# Reading a minibinder's interface with ClpS

A leucine sits in a loop just ahead of a helix on the ATP-dependent Clp protease adapter ClpS, from an unclassified Kocuria. That loop and the nearby helices form the target site for a 77-residue minibinder.

Target sequence, possibly one domain of the protein: MVSQSAQNLPVASESAAETSPESAPSSDVGLLERPTEDTPWRVIVWNDPVNLMSYVTYVFRAHFHYSESKARSLMMAVHQDGKAVVFTGGREEAERHTSAMHGYGLWATFDKDGG

Starting binder: MTEEEIDRVIALLRERGEDDPEIIEQFRDKLREMREQGDLLSAEELEELVRLEPPEMMRRLRPALLRAMRERARAAQ

The predicted pose of the binder on its target:
């Protein structure tokens, strides 16, 4: 009846990999739920030497509501590694976050993880 | 700006709750870069700016930071 099924965890049908995926035009229809099925969209913030580390940390906390620890870790990755993946999820959400980062004055892009 | 004035601006940043040594050192380096280009912002202006909310502070700081970076790049040729 209700709740027993632990909310659709058992998706063994996805392992029906025997079906050769061929040019199926499914990139936009009916796939709004599991964008993480191997190919989530990522939001990447790139190092911009004009922006202060404290400001980058503030933006991650203010926009994503991340903890101070997580926001600082992401900021350090931007500063030390040149970039950080600050969000993964659906395409429209990633696009909105990227636009928000631009509104804060940060350099950001979004792309599909791993293809 | 003297080192003492820079230290005072940093002290105000710490009063706002920033105590990460790496973040503080970056801010100090940026103040020195602006000083090298002729004190693009005065110590008094900087003291006022660090009391602002972060987005407003950056809005005021960003133009000076950009000029300091461009002037330093030009001088390095």
């Amino acid at each position: 009846m209700v709740s027993q099924s632990a909310q659709n965890l058992p998706v063994a049908s996805e392992s029906a990999a025997e079906t050769s995926p061929e040019s199926a035009p499914s990139s936009d229809v009916g796939l709004l739920e599991r964008p993480t099925e191997d190919t989530p969209w990522r939001v990447i913030v790139w190092n911009d030497p004009v922006n202060l580390m404290s400001y980058v940390t503030y933006v991650f906390r203010a926009h994503f509501h991340y903890s101070e620890s997580k926001a600082r870790s992401l900021m350090m990755a931007v500063h030390q590694d040149g970039k950080a993946v600050v969000f993964t999820g659906g395409r429209e959400e990633a696009e909105r976050h990227t636009s928000a980062m631009h509104g804060y004055g940060l350099w950001a892009t979004f792309d599909k993880d791993g293809g | 700006m003297t080192e003492e004035e820079i230290d005072r601006v940093i002290a105000l940043l710490r009063e706002r709750g920033e105590d990460d040594p790496e973040i503080i050192e970056q801010f100090r380096d940026k103040l020195r870069e602006m000083r090298e280009q002729g004190d693009l912002l005065s110590a008094e202006e900087l003291e006022e700016l660090v009391r602002l909310e972060p987005p407003e502070m950056m809005r005021r700081l960003r133009p000076a930071l950009l000029r300091a970076m461009r002037e330093r790049a030009r001088a390095a040729q």

Every structure and every shift in binding here comes from computation, not experiment.

The binder faces the target's loop, Pro49 to Leu52, with its second and fourth helices. Each step makes substitutions in the current lead, meaning the best design so far, and is compared with it. Substituted residues always belong to the binder.

## 1. Leu65Val

Q: Where does the Leu65Val variant land relative to the starting design in predicted binding?

A: Far below it. Leu65, in the binder's fourth helix, rests against the target's Val50, and valine still touches that residue, so the contacts alone do not explain the drop. Valine is shorter and less suited to helices, which may loosen the fit. The starting design remains the lead.

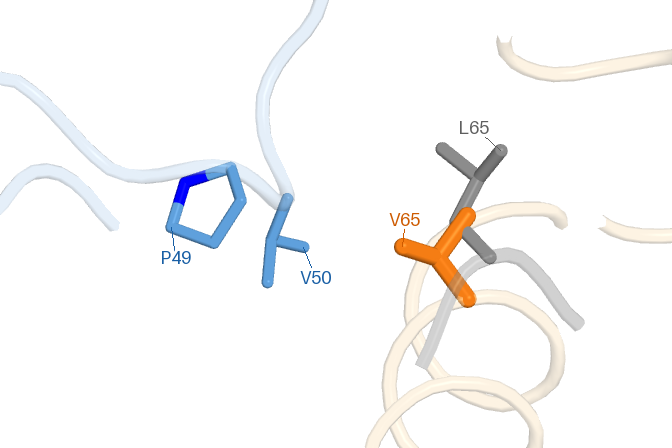
Leu65Val beside the target's Pro49 and Val50, with the old side chain gray, the new one orange and target residues blue. Here and below, any dashes link polar atoms that lie close in one sampled model; the description keeps to bonds found in a majority of the models.

## 2. Gln26Ile + Met69Lys

Q: True or false: Gln26Ile + Met69Lys would boost predicted affinity.

A: False; it falls steeply, and no reliable bound structure emerges. Gln26, in the binder's second helix, lies against the target's Leu52 and Met53 and hydrogen-bonds to the Met53 backbone, a bond isoleucine's side chain cannot make. Met69, in the fourth helix, covers the target's Pro49 and Val50, where lysine would put charge against nonpolar surface. Either could be responsible, and neither is kept.

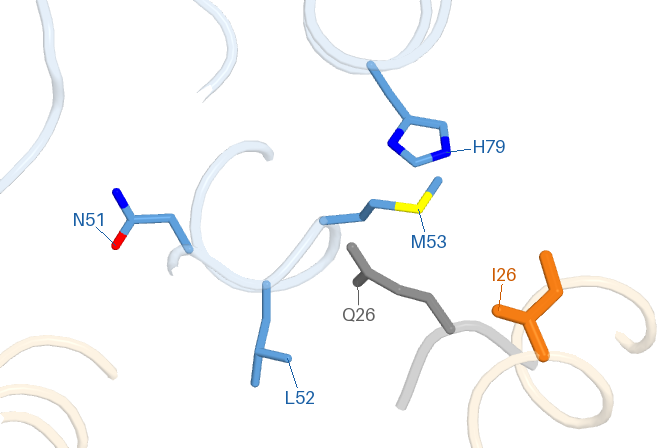
Gln26Ile, overlaid on the earlier design's pose, near the target's Leu52, Met53 and His79.

## 3. Gln26Ile + Pro55His

Q: If we make Gln26Ile + Pro55His, do we lose predicted affinity?

A: Yes, a great deal, and the binder's placement becomes uncertain. Glutamine's hydrogen bond is again removed. Meanwhile the binder's Pro55, early in the fourth helix and lying against the target's Tyr58, gives way to a larger, more polar ring. The two effects cannot be separated, and the lead is unchanged.

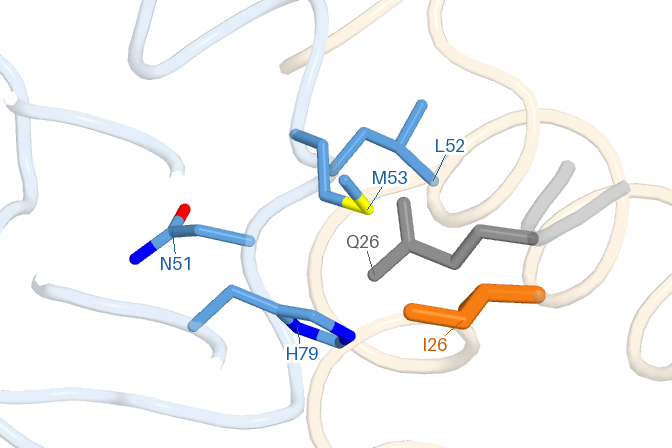
Gln26Ile, overlaid on the earlier design's pose, with the target's Asn51, Leu52 and Met53.

## 4. Phe27His

Q: If we swap in Phe27His, does the modelled binder hold onto the target any differently?

A: Yes, its predicted hold is much weaker, with no dependable docking arrangement. Phe27, in the second helix, presses on the target's Leu52. Histidine is also aromatic, but smaller and more polar, so it probably covers the leucine poorly. Phenylalanine stays for now.

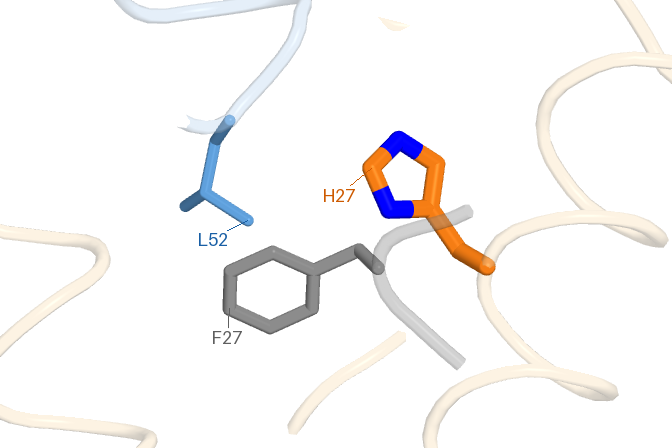
Phe27His, overlaid on the earlier design's pose, beside the target's Leu52.

## 5. Phe27Trp

Q: Does Phe27Trp reduce the binder's predicted affinity?

A: No, it raises it. Tryptophan keeps the contact with the target's Leu52 and adds a hydrogen bond to the target's Ser54. Its broad ring system seems to supply both the nonpolar cover that histidine lacks and a donor that phenylalanine lacks. Elsewhere, the binder's Pro55 gains the target's Tyr104, while the binder's Ile23 leaves the target's Met75. This variant becomes the current lead.

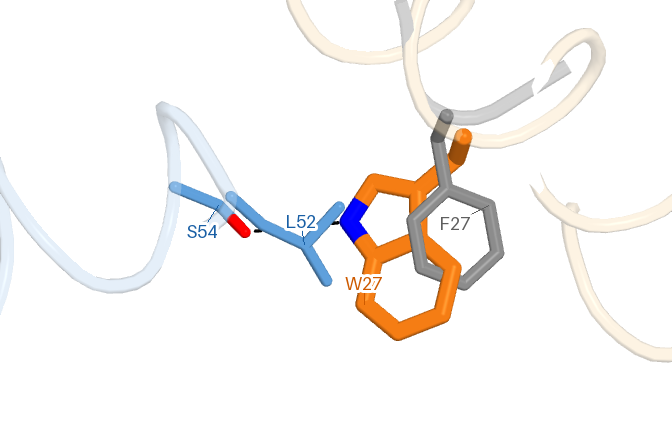
Phe27Trp with the target's Leu52 and Ser54.

## 6. Ile23Lys + Pro54Ala

Q: Going by the predictions, should Ile23Lys + Pro54Ala be avoided?

A: Yes, computed binding drops sharply and the complex cannot be modelled with confidence. Ile23, in the binder's second helix, touches the target's Met53 and Ser54; lysine would bring a long, positive side chain near the target's Arg72. The binder's Pro54, in the fourth helix, sits against the target's Tyr55 and Tyr58, and alanine offers them less surface. Either may matter, and both are dropped.

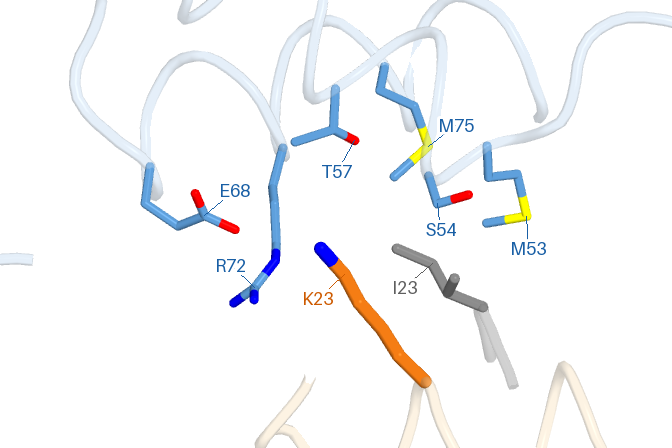
Ile23Lys, overlaid on the earlier design's pose, near the target's Met53, Ser54 and Arg72.

## 7. Ile23Ser

Q: Where does the Ile23Ser variant land relative to the current lead?

A: Above it in predicted binding. Isoleucine's contacts with the target's Met53 and Ser54 are replaced by a hydrogen bond from serine to the Ser54 backbone. A small polar side chain may fit this end of the target's helix better than a bulky, branched one. Ser23 joins Trp27 in the lead.

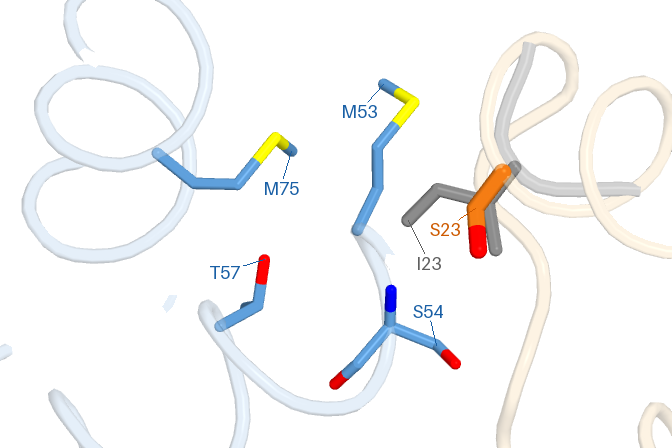
Ile23Ser with the target's Met53, Ser54, Thr57 and Met75.

## 8. Glu18Asp + Lys30Arg

Q: True or false: Glu18Asp + Lys30Arg would raise predicted affinity.

A: True, it goes up. Binder residue 18, in a loop, only grazes the target's Ser54 in either form. Residue 30, in the second helix, lies against the target's Leu52 as both lysine and arginine. Nearby, the binder's Asp20 gains packing against the target's Arg72, and the binder's Ser23 trades its backbone hydrogen bond for simple contact with the target's Ser54.

Both substitutions conserve charge, and these small shifts do not reveal which one helps. Both are carried forward.

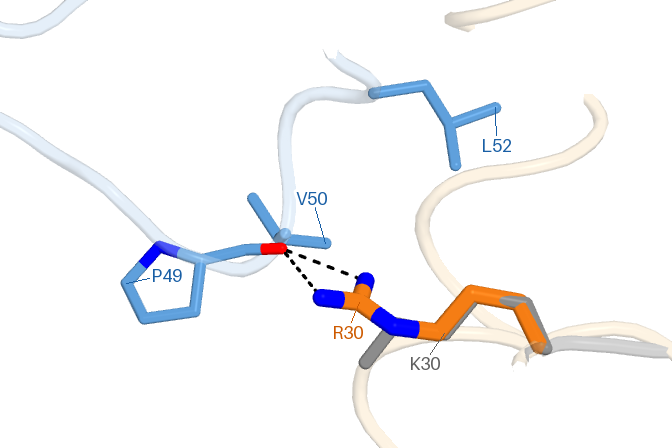
Lys30Arg beside the target's Pro49, Val50 and Leu52.

## 9. Leu65Asn

Q: If we make Leu65Asn, is affinity expected to fall?

A: Yes, by a lot. In the current lead, Leu65 reaches both Val50 and Leu52 of the target, whereas asparagine makes no lasting contact. The binder's Arg62 and Leu66 also lose their packing on Val50, and its Asp20 loses its packing on the target's Arg72. A polar amide seems to unsettle the whole nonpolar cluster, so leucine stays.

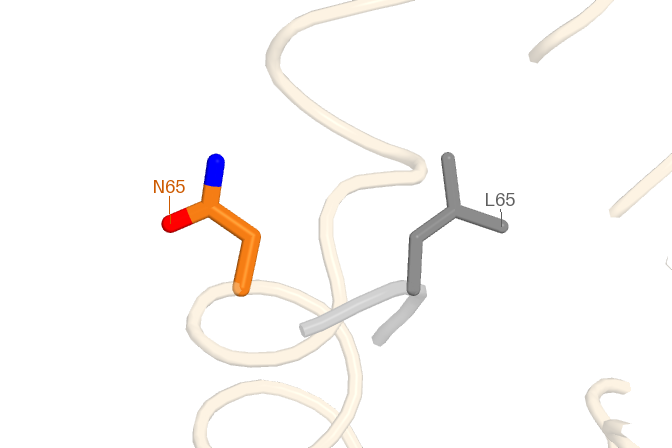
Leu65Asn, with the old binder overlaid on the new pose and no target residue near enough to draw.

## 10. Arg62Pro

Q: If we swap in Arg62Pro, does the predicted grip change?

A: Yes, it weakens greatly, and no trustworthy bound pose is found. Arg62, in the binder's fourth helix, leans on the target's Val50 and hydrogen-bonds to the target's Asn51. Proline has neither that reach nor a hydrogen-bond donor, and it may also kink the helix. The lead keeps arginine.

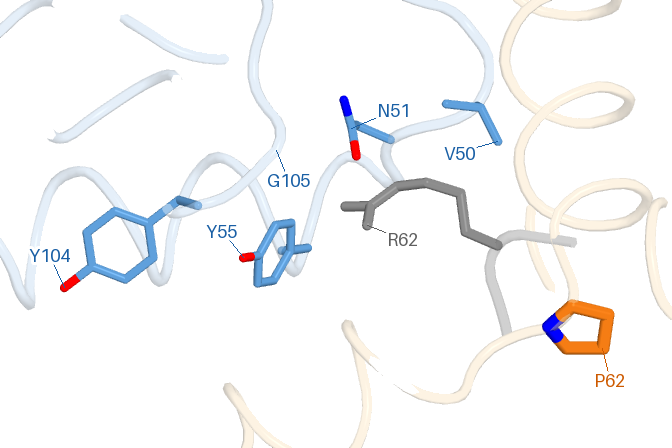
Arg62Pro, overlaid on the earlier design's pose, near the target's Val50, Asn51 and Tyr55.

## 11. Leu65Ile

Q: Does Leu65Ile reduce computed affinity?

A: No, it leaves it about as it is. Isoleucine touches the target's Val50 and Leu52 just as leucine does. It branches next to the backbone like valine, so valine's poor showing in the starting design probably owes more to size than to branching. With no clear gain, Leu65 remains.

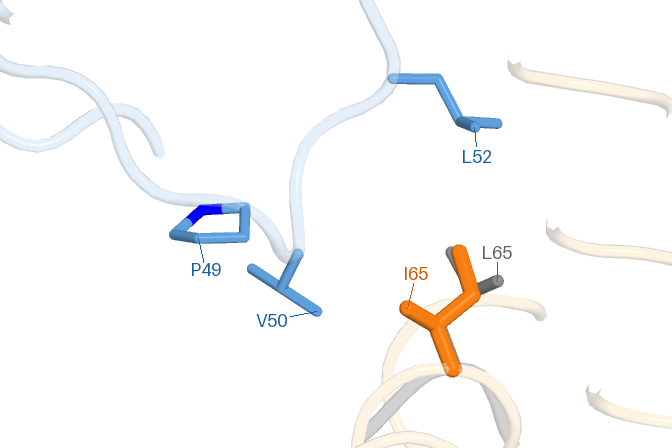
Leu65Ile with the target's Pro49, Val50 and Leu52.

## 12. Pro55Phe

Q: Should Pro55Phe be avoided?

A: Not necessarily; it is predicted to be roughly neutral. The binder's Pro55 touches the target's Tyr55, Tyr58 and Tyr104, while phenylalanine keeps only Tyr104. The binder's Pro54 also loses the target's Tyr55, but the binder's Glu53 gains a hydrogen bond to the target's Tyr58. Losses and gains may balance, and the lead retains proline.

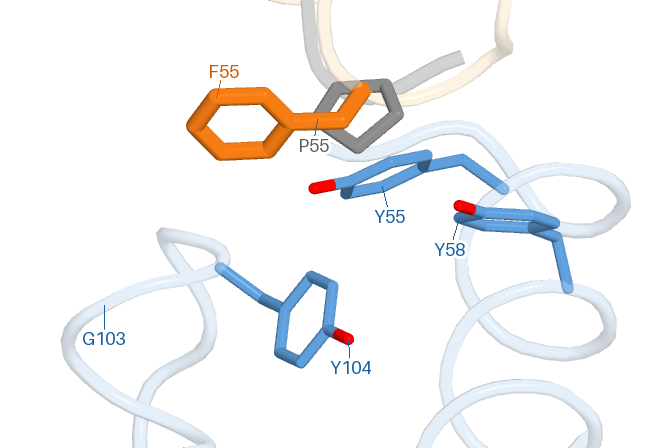
Pro55Phe among the target's Tyr55, Tyr58 and Tyr104.

## 13. Arg30Phe

Q: Where does Arg30Phe land relative to the current lead?

A: Far below it in predicted binding. Phenylalanine still meets the target's Leu52, and the binder's Arg62 even gains contact with the target's Gly105, so the contacts do not account for the loss. Since lysine and arginine both serve here, flexibility or positive charge may matter. Arg30 is kept.

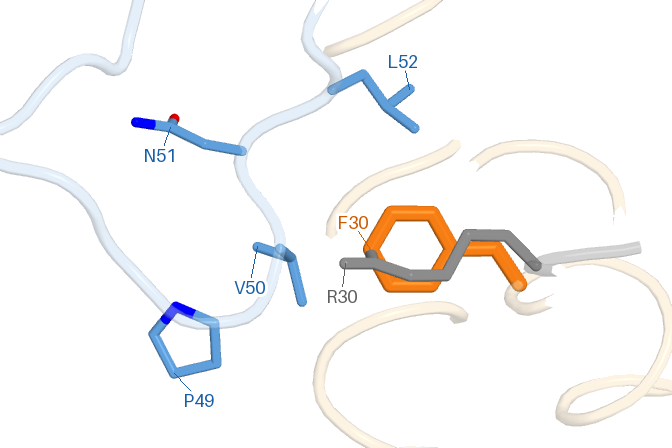
Arg30Phe beside the target's loop from Pro49 to Leu52.

## 14. Leu65Trp

Q: True or false: Leu65Trp would strengthen predicted binding.

A: False; it weakens it severely. Tryptophan still touches the target's Val50 and Leu52. The binder's Arg30 gains packing and a backbone hydrogen bond with Val50, and its Arg62 reaches the target's Gly105, but its Glu22 leaves the target's Met76. The large ring may push the binder into a poorer overall fit despite the added contacts. The lead stands.

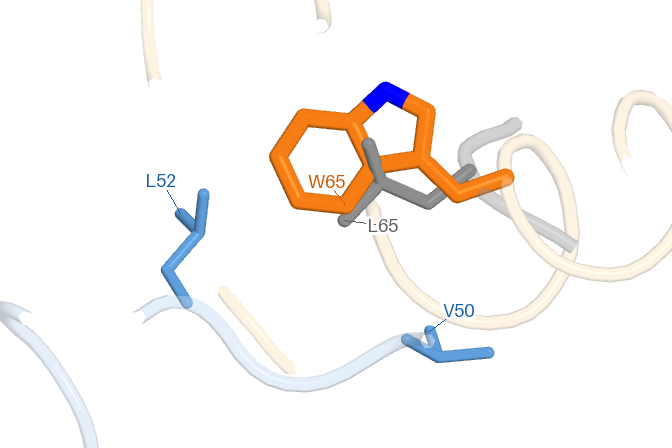
Leu65Trp against the target's Val50 and Leu52.

## 15. Asp20Tyr + Pro54Ala

Q: If we make Asp20Tyr + Pro54Ala, do we lose modelled affinity?

A: Yes, heavily, and the binder finds no well-defined position. Its loop residue Asp20 lies against the target's Arg72 and forms a salt bridge that neutral tyrosine cannot. Pro54Ala again takes a ring away from the target's Tyr55 and Tyr58. The loss cannot be assigned to either alone, and neither is adopted.

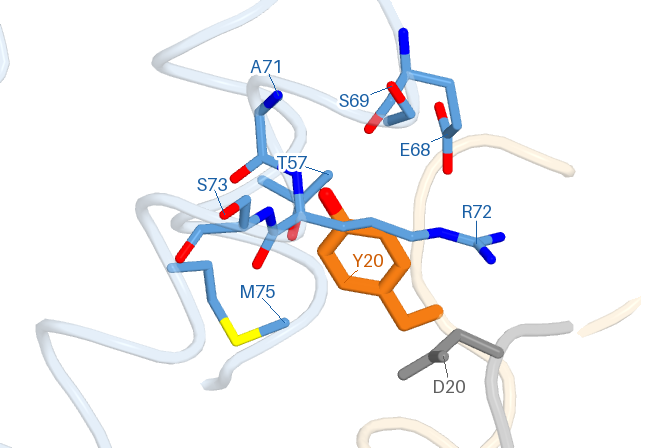
Asp20Tyr, overlaid on the earlier design's pose, near the target's Glu68, Arg72 and Met75.

## 16. Arg62His

Q: If we swap in Arg62His, is the binder expected to hold on any differently?

A: Yes, it is predicted to hold far less well, with no convincing pose. Histidine can form hydrogen bonds, but it is short and mostly uncharged, and probably cannot both cover the target's Val50 and reach the target's Asn51. This suggests that proline's result involves losing arginine itself, beyond any helix distortion. Arg62 stays.

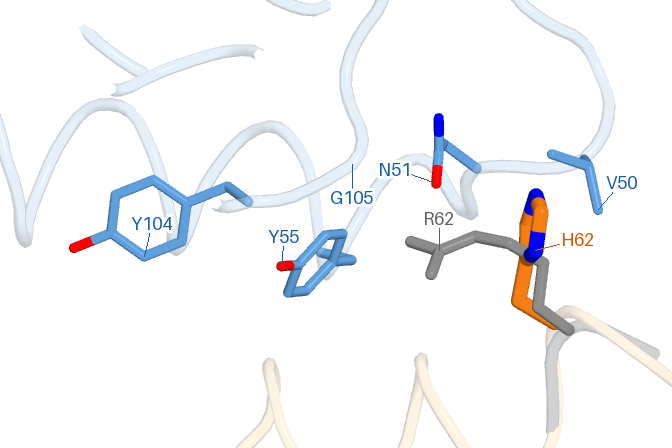
Arg62His, overlaid on the earlier design's pose, near the target's Val50, Asn51 and Tyr104.

## 17. Gln26Ile + Pro54Ala

Q: Does Gln26Ile + Pro54Ala lower predicted affinity?

A: Yes, drastically, and the bound arrangement is left unresolved. The pair removes the side chain that hydrogen-bonds to the target's Met53 backbone and the ring that meets the target's Tyr55 and Tyr58. Every variant carrying either substitution fares badly, but neither is tested alone. The lead is unchanged.

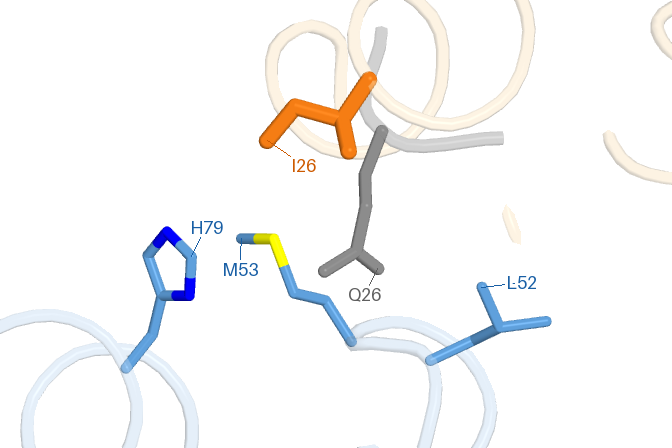
Gln26Ile, overlaid on the earlier design's pose, beside the target's Leu52, Met53 and His79.

## The resulting design

The best design overall comes from step 8 and carries Glu18Asp + Ile23Ser + Phe27Trp + Lys30Arg. It is predicted to bind far better than the starting design, and its interface is modelled with confidence.

Final binder: MTEEEIDRVIALLRERGDDDPESIEQWRDRLREMREQGDLLSAEELEELVRLEPPEMMRRLRPALLRAMRERARAAQ

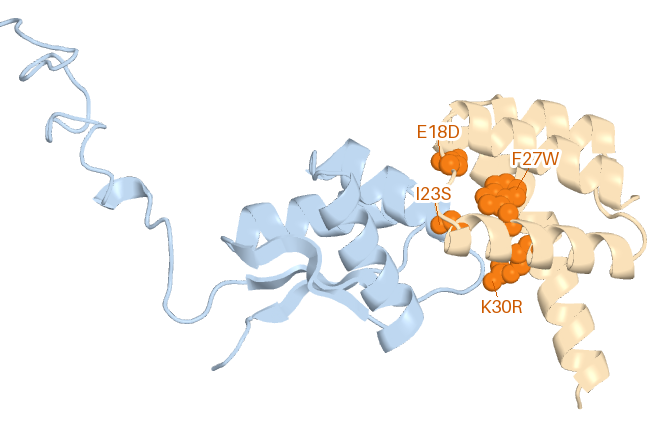
The final complex, with the target pale blue, the binder pale orange and side chains that differ from the start as orange spheres.

## What this target wants

The predictions favor close nonpolar cover for the target's Val50 and Leu52. Binder position 65 does best with leucine or isoleucine, while valine, asparagine and tryptophan are all disfavored. The binder's Met58, Leu66 and Met69 complete this cover, though none is tested alone.

They also favor side chains that both pack and hydrogen-bond. The binder's Trp27 covers the target's Leu52 and bonds to Ser54, and the binder's Arg62 covers the target's Val50 and bonds to Asn51. Histidine is best avoided at both positions, as is proline at 62. The binder's Gln26 plays a similar double role at the target's Met53, although its evidence comes only from paired substitutions.

Around this core, the models prefer a small serine to isoleucine at binder position 23, and arginine to phenylalanine at 30. The binder's Asp19 and Asp20 form salt bridges with the target's Arg72, and its Pro54 and Pro55 meet the target's tyrosines. Keeping these is the cautious choice, though position 55 tolerates phenylalanine. Extra contacts alone are no guarantee of better predicted binding.